The target is a bacterial DUF1398 domain-containing protein.

Target sequence: MISKNIQRAMLKANHVGAESKGFPYLAECLRQEGIVKNIWHLPSGDSFYFSETGSLVNPGNPLIGRVGPCPDFDQIALVQNIRANQAGKISFSEFLASLWKAGIIRYEVDFTTRQMSYFGAFDQVYQESYPSVAIDVSSTESF

Starting minibinder sequence: MYYEIYVLHKKDKKLALAVITFEDDDIAYIKLFDFNTGKLKKKKLDIDADEIDDKIAIKKAREFVEEYLEEYSDYDVDDFKVKLVHEVN

Folding the sequences together gives this model.
């Protein structure tokens, strides 16, 4: 379920073309609307958004194809899949499936530090940053 | 508010992920995902958001895990521990 802050962020992202410009633009839209962190739990499909004043849980859909033991952590495959997603070669849904196959149980984005963290089941962690971007949202220009 | 808790077997092998969240009107839930079977179980917790702390979260998670393992136990209940890993208020 998306709160009003998330709804405003998604509208802003659509207005500035964030889908084609890439994740850093979506992330900055979320940050500007007060979202400080997003977490995904791959087993359940749940996602969590956090602000300074509260949190929102988006309950996940069934994790079809995620029944069974957690795969081994595979950092090489993880990085390859991250780059494929960044290049637009796979969808977000395909990206999430690829994370599970690489042994990722959770990932998070910290919008204040611009850091992405991917966690395996046995204390494995892979982290990378995304660049800052400038978004001109002088309110009235083109809804 | 959110607590992330791992269910560990001997030698810190992770068996499951348990998460405590406070949803609509501060209603608390615990979800457990068993890494070996892929089962997901959810239970409402009778606890207020202003009463919970790390010790209570660990206690509730342990209780839920014991309940789960008794129902699905090829596991020895004495062979696991519960570790709080992450919390967000």
């Amino acid at each position: 379920m998306i709160s009003k802050n998330i709804q405003r962020a998604m509208l802003k992202a659509n207005h500035v073309g964030a889908e084609s410009k890439g994740f850093p633009y979506l992330a900055e839209c979320l940050r500007q609307e007060g979202i400080v962190k997003n977490i995904w739990h791959l087993p359940s499909g749940d996602s969590f958004y956090f602000s300074e004043t509260g949190s929102l849980v988006n309950p996940g859909n069934p994790l079809i194809g995620r029944v069974g033991p957690c795969p081994d952590f595979d950092q090489i495959a993880l990085v390859q899949n991250i780059r494929a997603n960044q290049a637009g070669k796979i969808s977000f849904s395909e990206f999430l499936a690829s994370l599970w196959k690489a042994g990722i149980i959770r990932y998070e984005v910290d919008f204040t530090t611009r850091q992405m963290s991917y966690f395996g089941a046995f204390d494995q962690v892979y982290q990378e940053s995304y660049p800052s971007v400038a978004i001109d949202v002088s309110s009235t220009e083109s809804f | 508010m959110y607590y992330e808790i791992y269910v560990l077997h001997k030698k810190d092998k992770k068996l499951a992920l348990a998460v405590i969240t406070f949803e609509d009107d501060d209603i608390a839930y615990i979800k457990l995902f068993d890494f070996n079977t892929g089962k997901l179980k959810k239970k409402k917790l009778d606890i207020d958001a202003d009463e919970i702390d790390d010790k209570i979260a660990i206690k509730k998670a342990r209780e839920f895990v014991e309940e789960y393992l008794e129902e699905y136990s090829d596991y020895d209940v004495d062979d696991f521990k519960v570790k709080l890993v992450h919390e967000v208020n």

Every structure and binding outcome here comes from prediction, and none has been measured.

## Position 17

Would swapping the starting design for the L17V candidate improve our binder? Yes, the prediction is an improvement, and it becomes the template, the design we build on.

On the binder's second strand, L17 rests against target H41, whereas the shorter valine only grazes H41 and P43. Meanwhile, binder H86 gains contact with target R106 and a hydrogen bond to E108. The smaller side chain may let the sheet settle more favorably.

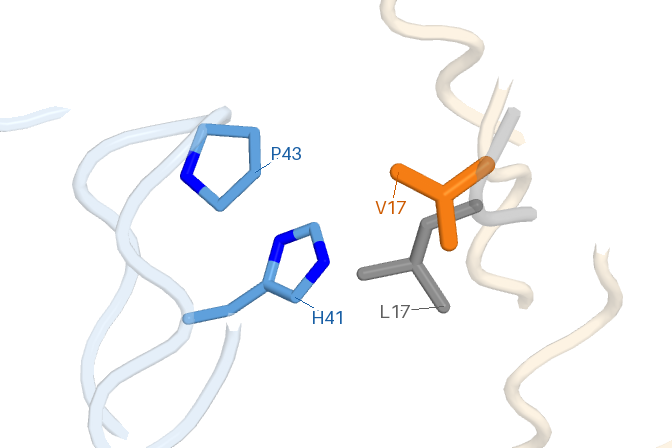
L17V beside target H41 and P43, with the old side chain gray, the new one orange and target residues blue. These views use one predicted model apiece and draw its polar contacts as dashes; the description keeps to bonds found in a majority of the models.

## Positions 17 and 31

If we can only afford candidates that improve binding, does V17F/K31A qualify? It doesn't; predicted binding goes down.

No reliable bound arrangement emerges. Phenylalanine may crowd target H41 and P43, while alanine cannot keep the salt bridge from binder K31 to target D46. Either substitution could be responsible.

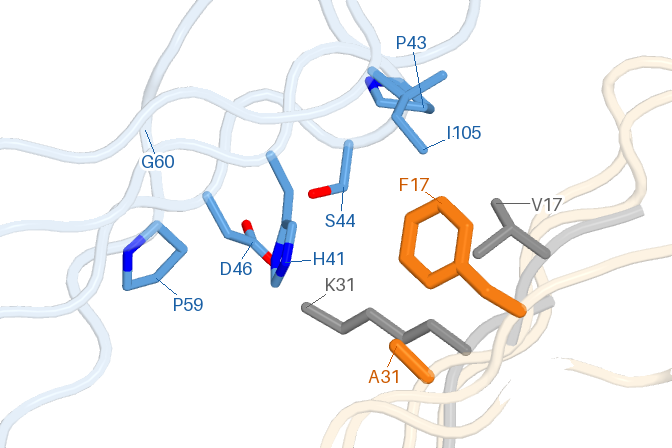
V17F/K31A near target H41, P43 and D46.

## Positions 6, 35 and 38

Is binding lower or higher after Y6R/F35E/G38M? Lower, by prediction, and the candidate cannot be placed with confidence.

In the template, Y6 touches target A121, F35 lies against target C70 and I105, and G38 skims target R66 and G68. Replacing two aromatic rings with charges plausibly suits their nonpolar partners poorly, though the added methionine could also interfere.

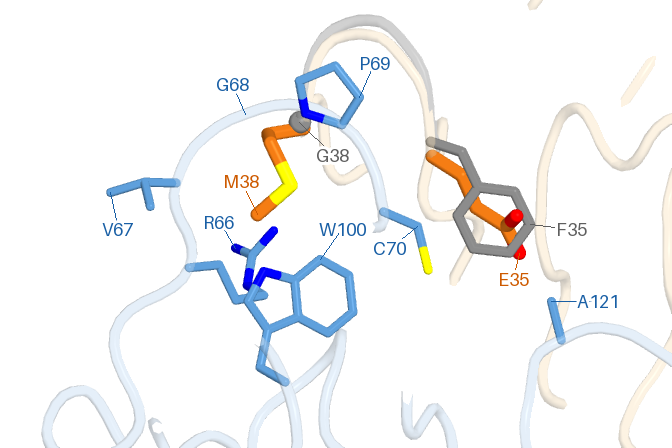
F35E/G38M laid onto the earlier design's pose, near target R66, G68, C70 and W100.

## Position 23

Is E23K affinity-enhancing, affinity-reducing or affinity-neutral? It is predicted to be neutral, so the template keeps E23.

Both glutamate and lysine lean on target V57. Since reversing the charge matters so little, this contact probably uses the hydrocarbon stem that both side chains offer.

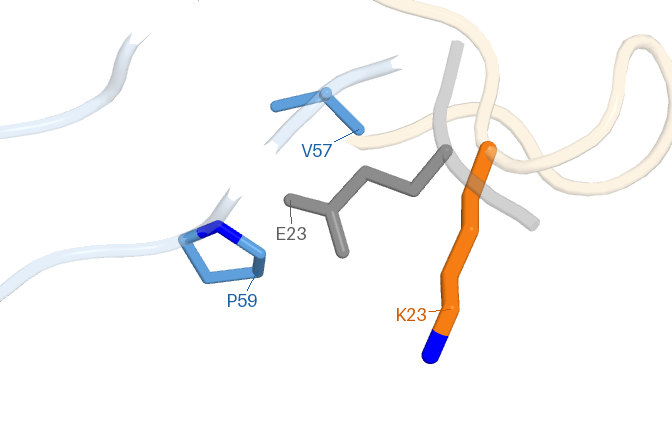
E23K beside target V57 and P59.

## Positions 6, 8 and 35

So if we introduce Y6H/L8A/F35W, does binding go down? No, it is predicted to go up, and all three substitutions enter the template.

Binder H6 keeps tyrosine's contact with target A121, adds one with F122 and hydrogen-bonds to the F122 backbone. Binder A8 meets that same residue, which L8 only brushed, and binder K83 and V85 join in as K14 lets go. Smaller side chains may be making room for the target's ring.

Binder W35 keeps target C70 and I105 and adds W100, but loses the backbone hydrogen bond to C70. Binder V17 also reaches target I105. We cannot divide the credit among the three.

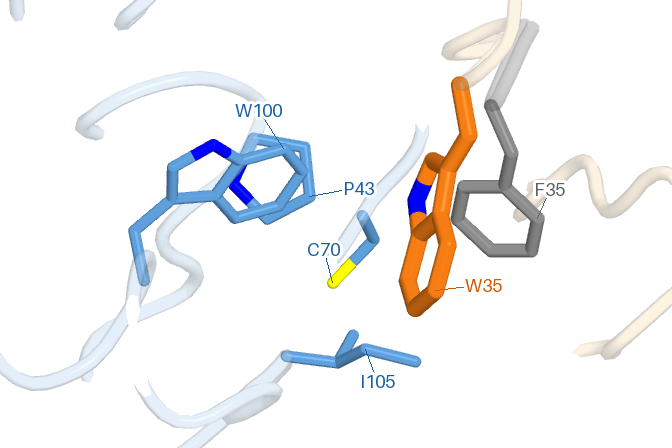
F35W among target P43, C70, W100 and I105.

## Position 2

Would trading the template for Y2K give us a better binder? No, the prediction is a large setback, with no dependable placement on the target.

Binder Y2 spreads its ring across target I39, F48, F50 and R106. Lysine lacks that broad face and would bring a positive charge near the arginine, and both probably hurt.

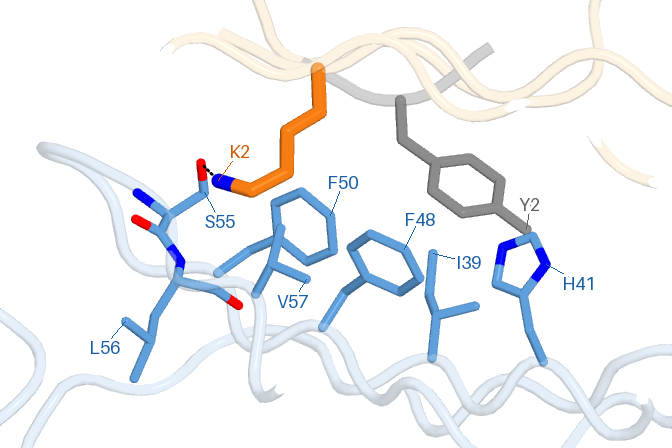
Y2K near target I39, F48 and F50.

## Positions 34 and 86

Does D34N/H86K earn a place on a budget reserved for improvements? It does; computed binding rises, and this is our new template.

Binder H86 touches target R106 and hydrogen-bonds to E108. K86 keeps the first contact and makes the second a salt bridge, despite the like charge of target K37 nearby. Binder K83 also gains a salt bridge to target D123. Position 34 has no steady contact either way, so the lysine offers the more visible explanation, though it is not tested alone.

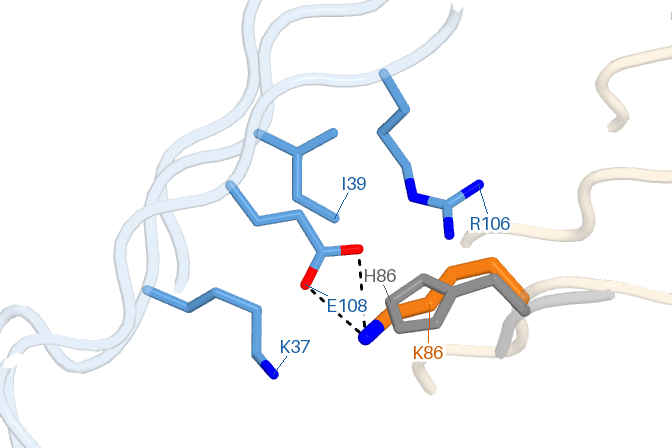
H86K beside target K37, R106 and E108.

## Positions 1 and 17

Does M1H/V17T leave binding higher or lower? Far lower, in the prediction.

Either residue at binder position 1 hardly reaches target S55. Threonine is about valine's size but polar, and it gives up target I105 for a glancing touch on H41. Binder H6 and A8 also lose their hold on target F122, which new contacts from binder Y2 and W35 apparently cannot offset. A hydroxyl may be unwelcome here, although M1H could contribute.

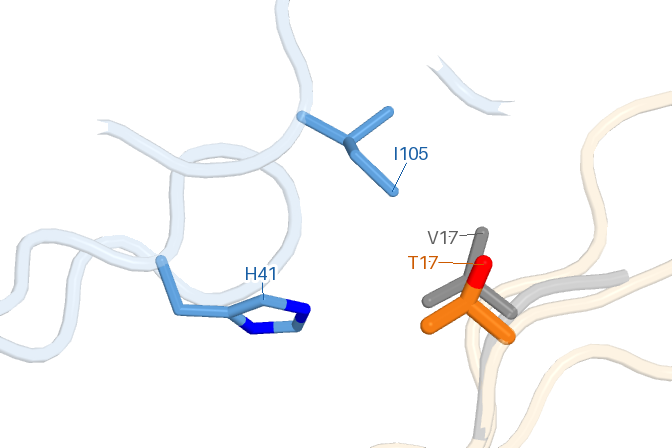
V17T near target H41 and I105.

## Positions 6 and 19

How should we classify H6V/V19Y? As strongly reducing predicted affinity.

Binder H6 contacts target I105, A121 and F122, with a hydrogen bond to the F122 backbone. Valine cannot make that bond and scarcely reaches F122. Binder Y19 keeps valine's contact with target H41 and adds S44, but binder Y2 loses target R106, and binder K14 its salt bridge to target D72. Losing the histidine is a plausible cause, as is tyrosine's bulk.

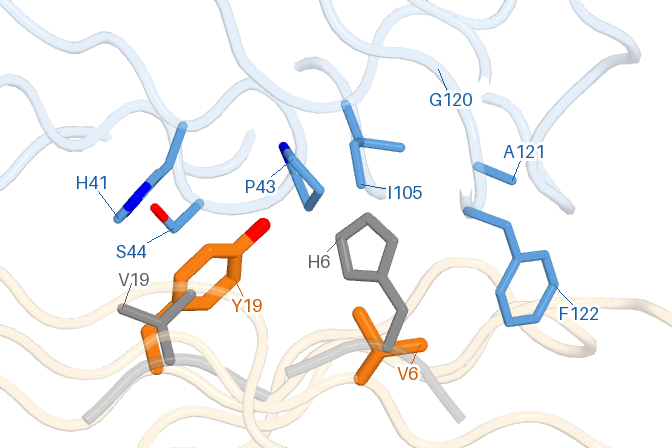
H6V/V19Y with target H41, S44, I105, A121 and F122.

## Position 4

If we make just E4Q, does binding drop? Yes, predicted binding drops sharply, and no convincing complex forms.

Binder E4 lies against target R106 and forms a salt bridge with it. Glutamine has nearly the same shape without the charge, which strongly suggests that the charge is what matters.

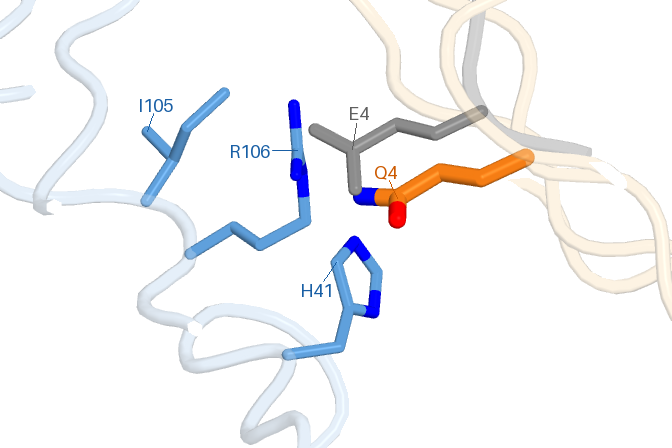
E4Q near target H41, I105 and R106.

## Positions 4, 31 and 36

Would we gain by replacing the template with E4F/K31N/N36L? No, we would expect a large setback.

The candidate's position on the target is uncertain. It removes the charges behind two salt bridges, binder E4 to target R106 and binder K31 to target D46, whereas binder N36 only skirts target P69. Given E4Q, losing the glutamate could be enough.

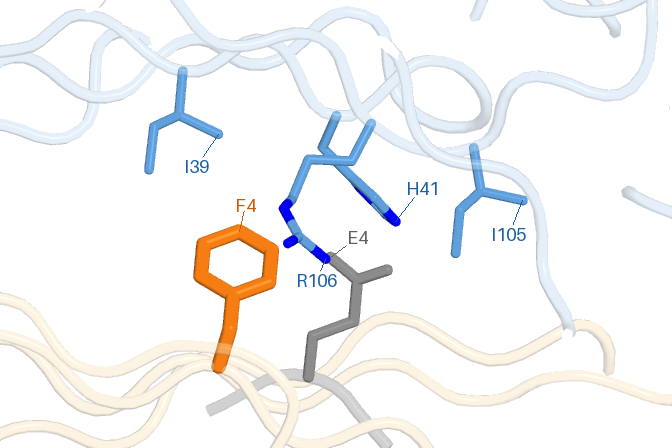
E4F near target I39, H41, I105 and R106.

## Positions 2, 21 and 35

If we pay only for gains, is Y2F/T21S/W35F worth making? It isn't; modelled binding is flat, and the template stays.

Binder F2 covers target I39, F48 and R106 just as tyrosine does, suggesting that the ring matters more than its hydroxyl. Binder S21 keeps threonine's contact with target F48. Binder F35 holds target C70 and I105 while exchanging A121 for W100.

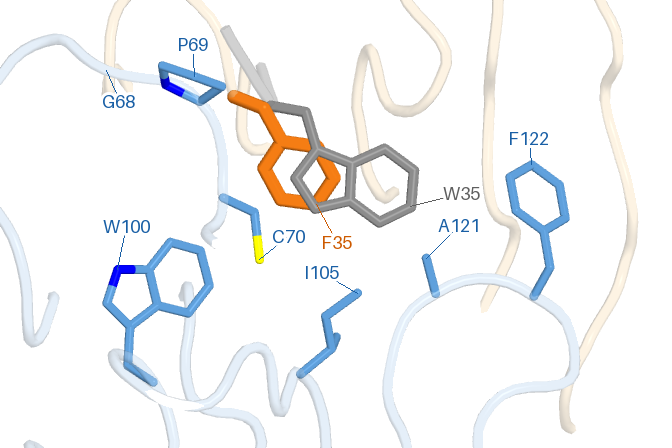
W35F among target C70, W100, I105 and A121.

## Positions 14 and 24

Which way does binding move after K14L/D24N? Higher, according to the prediction, and we carry both substitutions forward.

Binder K14 hydrogen-bonds to the backbone of target P71 and forms a salt bridge with D72. Leucine trades these for a nonpolar seat among target C70, I105, A121 and F122. Binder W35 leaves target A121, gaining P69, W100 and a backbone hydrogen bond with G68. Burying leucine probably outweighs the polar losses, although D24N, which makes no steady contact, is not tested separately.

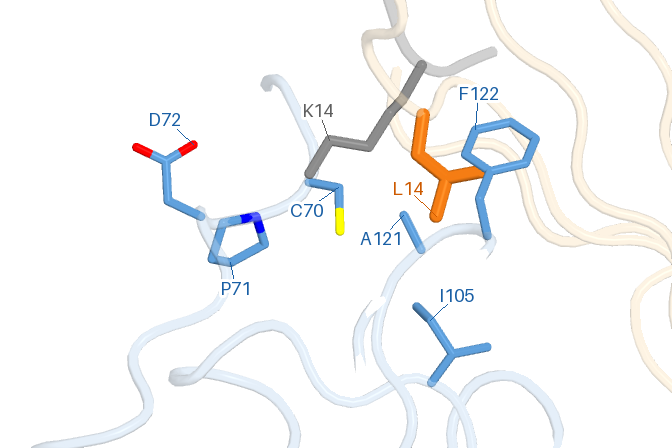
K14L with target C70, P71, D72, I105, A121 and F122.

## Position 36

Does N36E enhance affinity, reduce it or leave it alone? It leaves predicted affinity about the same, so we keep N36.

Both side chains only graze target V67 from a binder loop, and the new charge appears to find no partner.

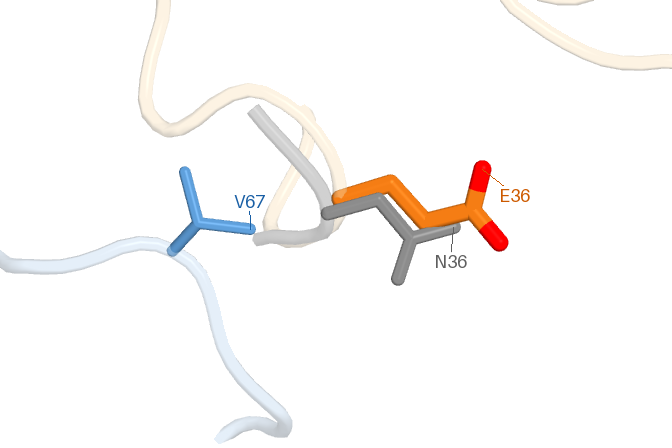
N36E beside target V67.

## Positions 4 and 40

Suppose we introduce E4S/L40F: does binding fall? Yes, the computed drop is large.

Serine loses the salt bridge to target R106 and makes no lasting contact. Binder L40 touches target S44 and P62, while phenylalanine keeps only P62. Binder H6 and L14 also come away from target F122. This fits a need for negative charge at position 4, though L40F may add to the damage.

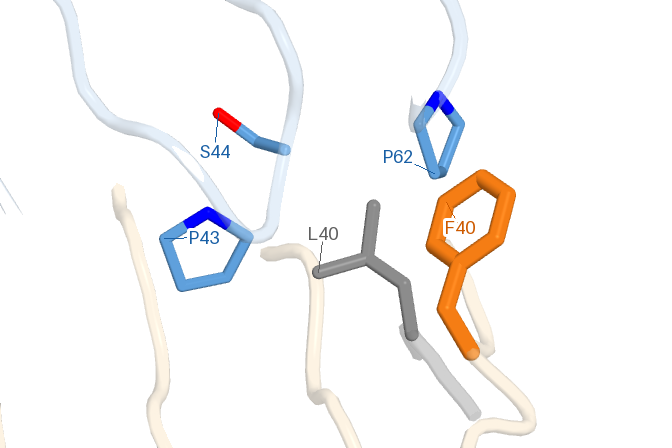
L40F near target P43, S44 and P62.

## Positions 7 and 81

Would V7Y/K81A be a step up from the template? No, it is a predicted setback.

Neither residue at binder position 7 steadily touches the target. Binder K81 lies against target F122, which alanine hardly reaches, and binder L40 loses target P62. Lysine's long stem may help enclose the target's ring, but an indirect effect of tyrosine remains possible.

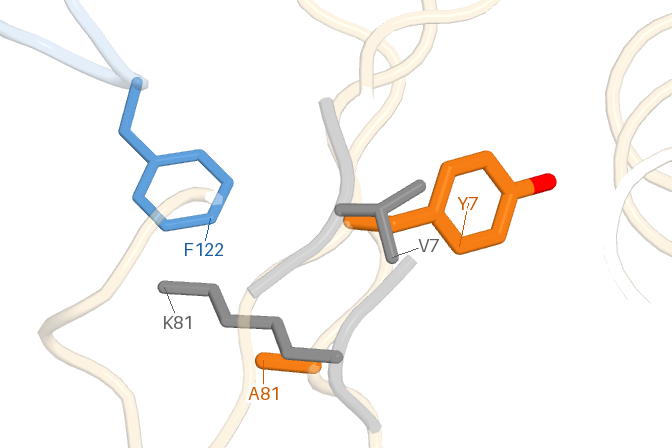
V7Y/K81A with target F122.

## Position 35

Does W35F alone qualify if we accept only better binding? It doesn't; predicted binding is level, and the template retains W35.

Phenylalanine preserves the backbone hydrogen bond to target G68 and the contacts with C70 and W100, while dropping P69 and I105. In this template, either aromatic ring seems sufficient.

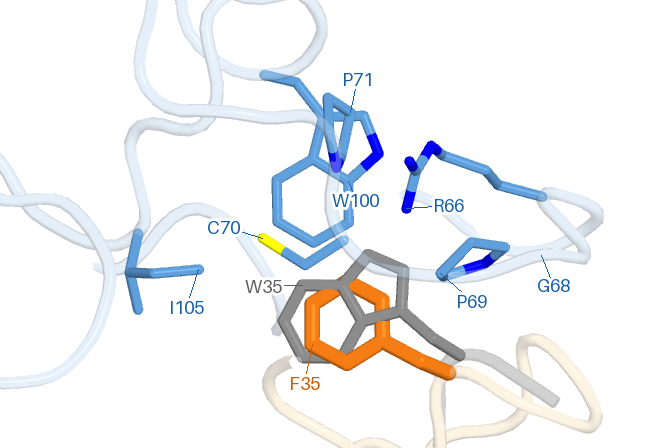
W35F with target G68, P69, C70, W100 and I105.

## Positions 19 and 40

Is binding stronger or weaker with V19K/L40Q? Much weaker, by prediction, with no trustworthy bound structure.

Binder V19 sits against target H41, and binder L40 against target S44 and P62. Both substitutions put polar groups where nonpolar ones were packed. Burying lysine's charge may be especially costly, but we cannot separate the two effects.

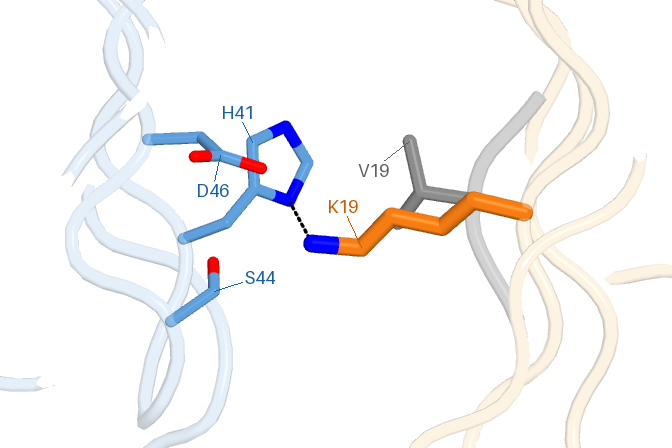
V19K near target H41, S44 and D46.

## Positions 6 and 33

Where does H6R/F33E belong: enhancing, reducing or neutral? It greatly reduces modelled affinity.

Binder R6 exchanges histidine's contacts around target F122 for a hydrogen bond to the A121 backbone and a salt bridge with D123. Binder E33 keeps target P43 and bonds to the S44 backbone, but loses phenylalanine's contact with W100. The whole binder shifts, pulling its A8 off target F122 and its L14 off target C70 and I105. The new polar bonds apparently cannot repay the lost packing.

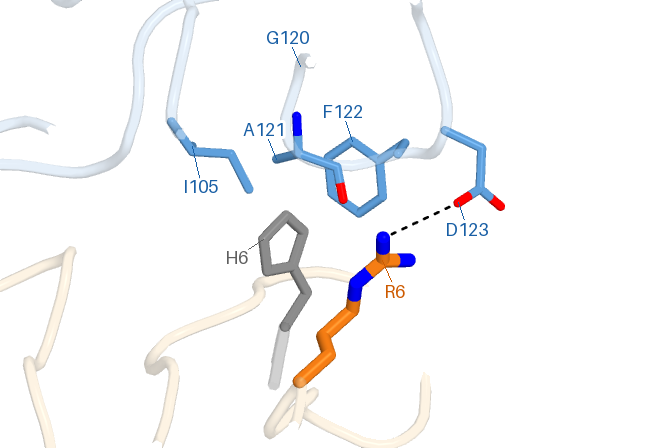
H6R near target I105, A121, F122 and D123.

## What the target wants

The best design is the K14L/D24N candidate, which carries Y6H/L8A/K14L/L17V/D24N/D34N/F35W/H86K and is predicted to bind far better than the start.

Its sequence: MYYEIHVAHKKDKLLAVAVITFENDDIAYIKLFNWNTGKLKKKKLDIDADEIDDKIAIKKAREFVEEYLEEYSDYDVDDFKVKLVKEVN

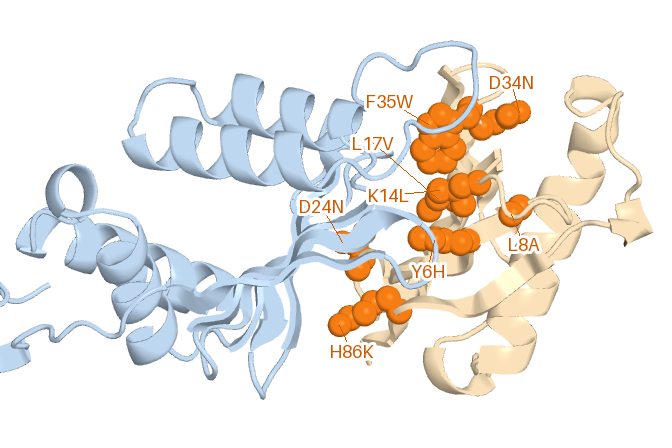
The final complex, with the target pale blue, the binder pale orange and side chains that differ from the start as orange spheres.

The predictions favor an aromatic ring at binder position 2, against target I39 and F48, and glutamate at position 4, paired with target R106. These preferences have the most direct support, from single substitutions.

Evidence from combined substitutions favors close packing around target I105, A121 and F122, supplied by binder H6 with its hydrogen bond, a small A8, nonpolar L14 and V17, and K81, K83 and V85. It also favors nonpolar residues at binder positions 19 and 40, a ring at 33 against target P43 and W100, and lysines at 31 and 86 to meet target D46 and E108. Binder position 35 accepts tryptophan or phenylalanine, while 23 and 36 tolerate a change of charge.

The predictions argue against removing the charge at position 4 and against putting polar or charged side chains into the nonpolar contacts, even when they offer a new hydrogen bond or salt bridge.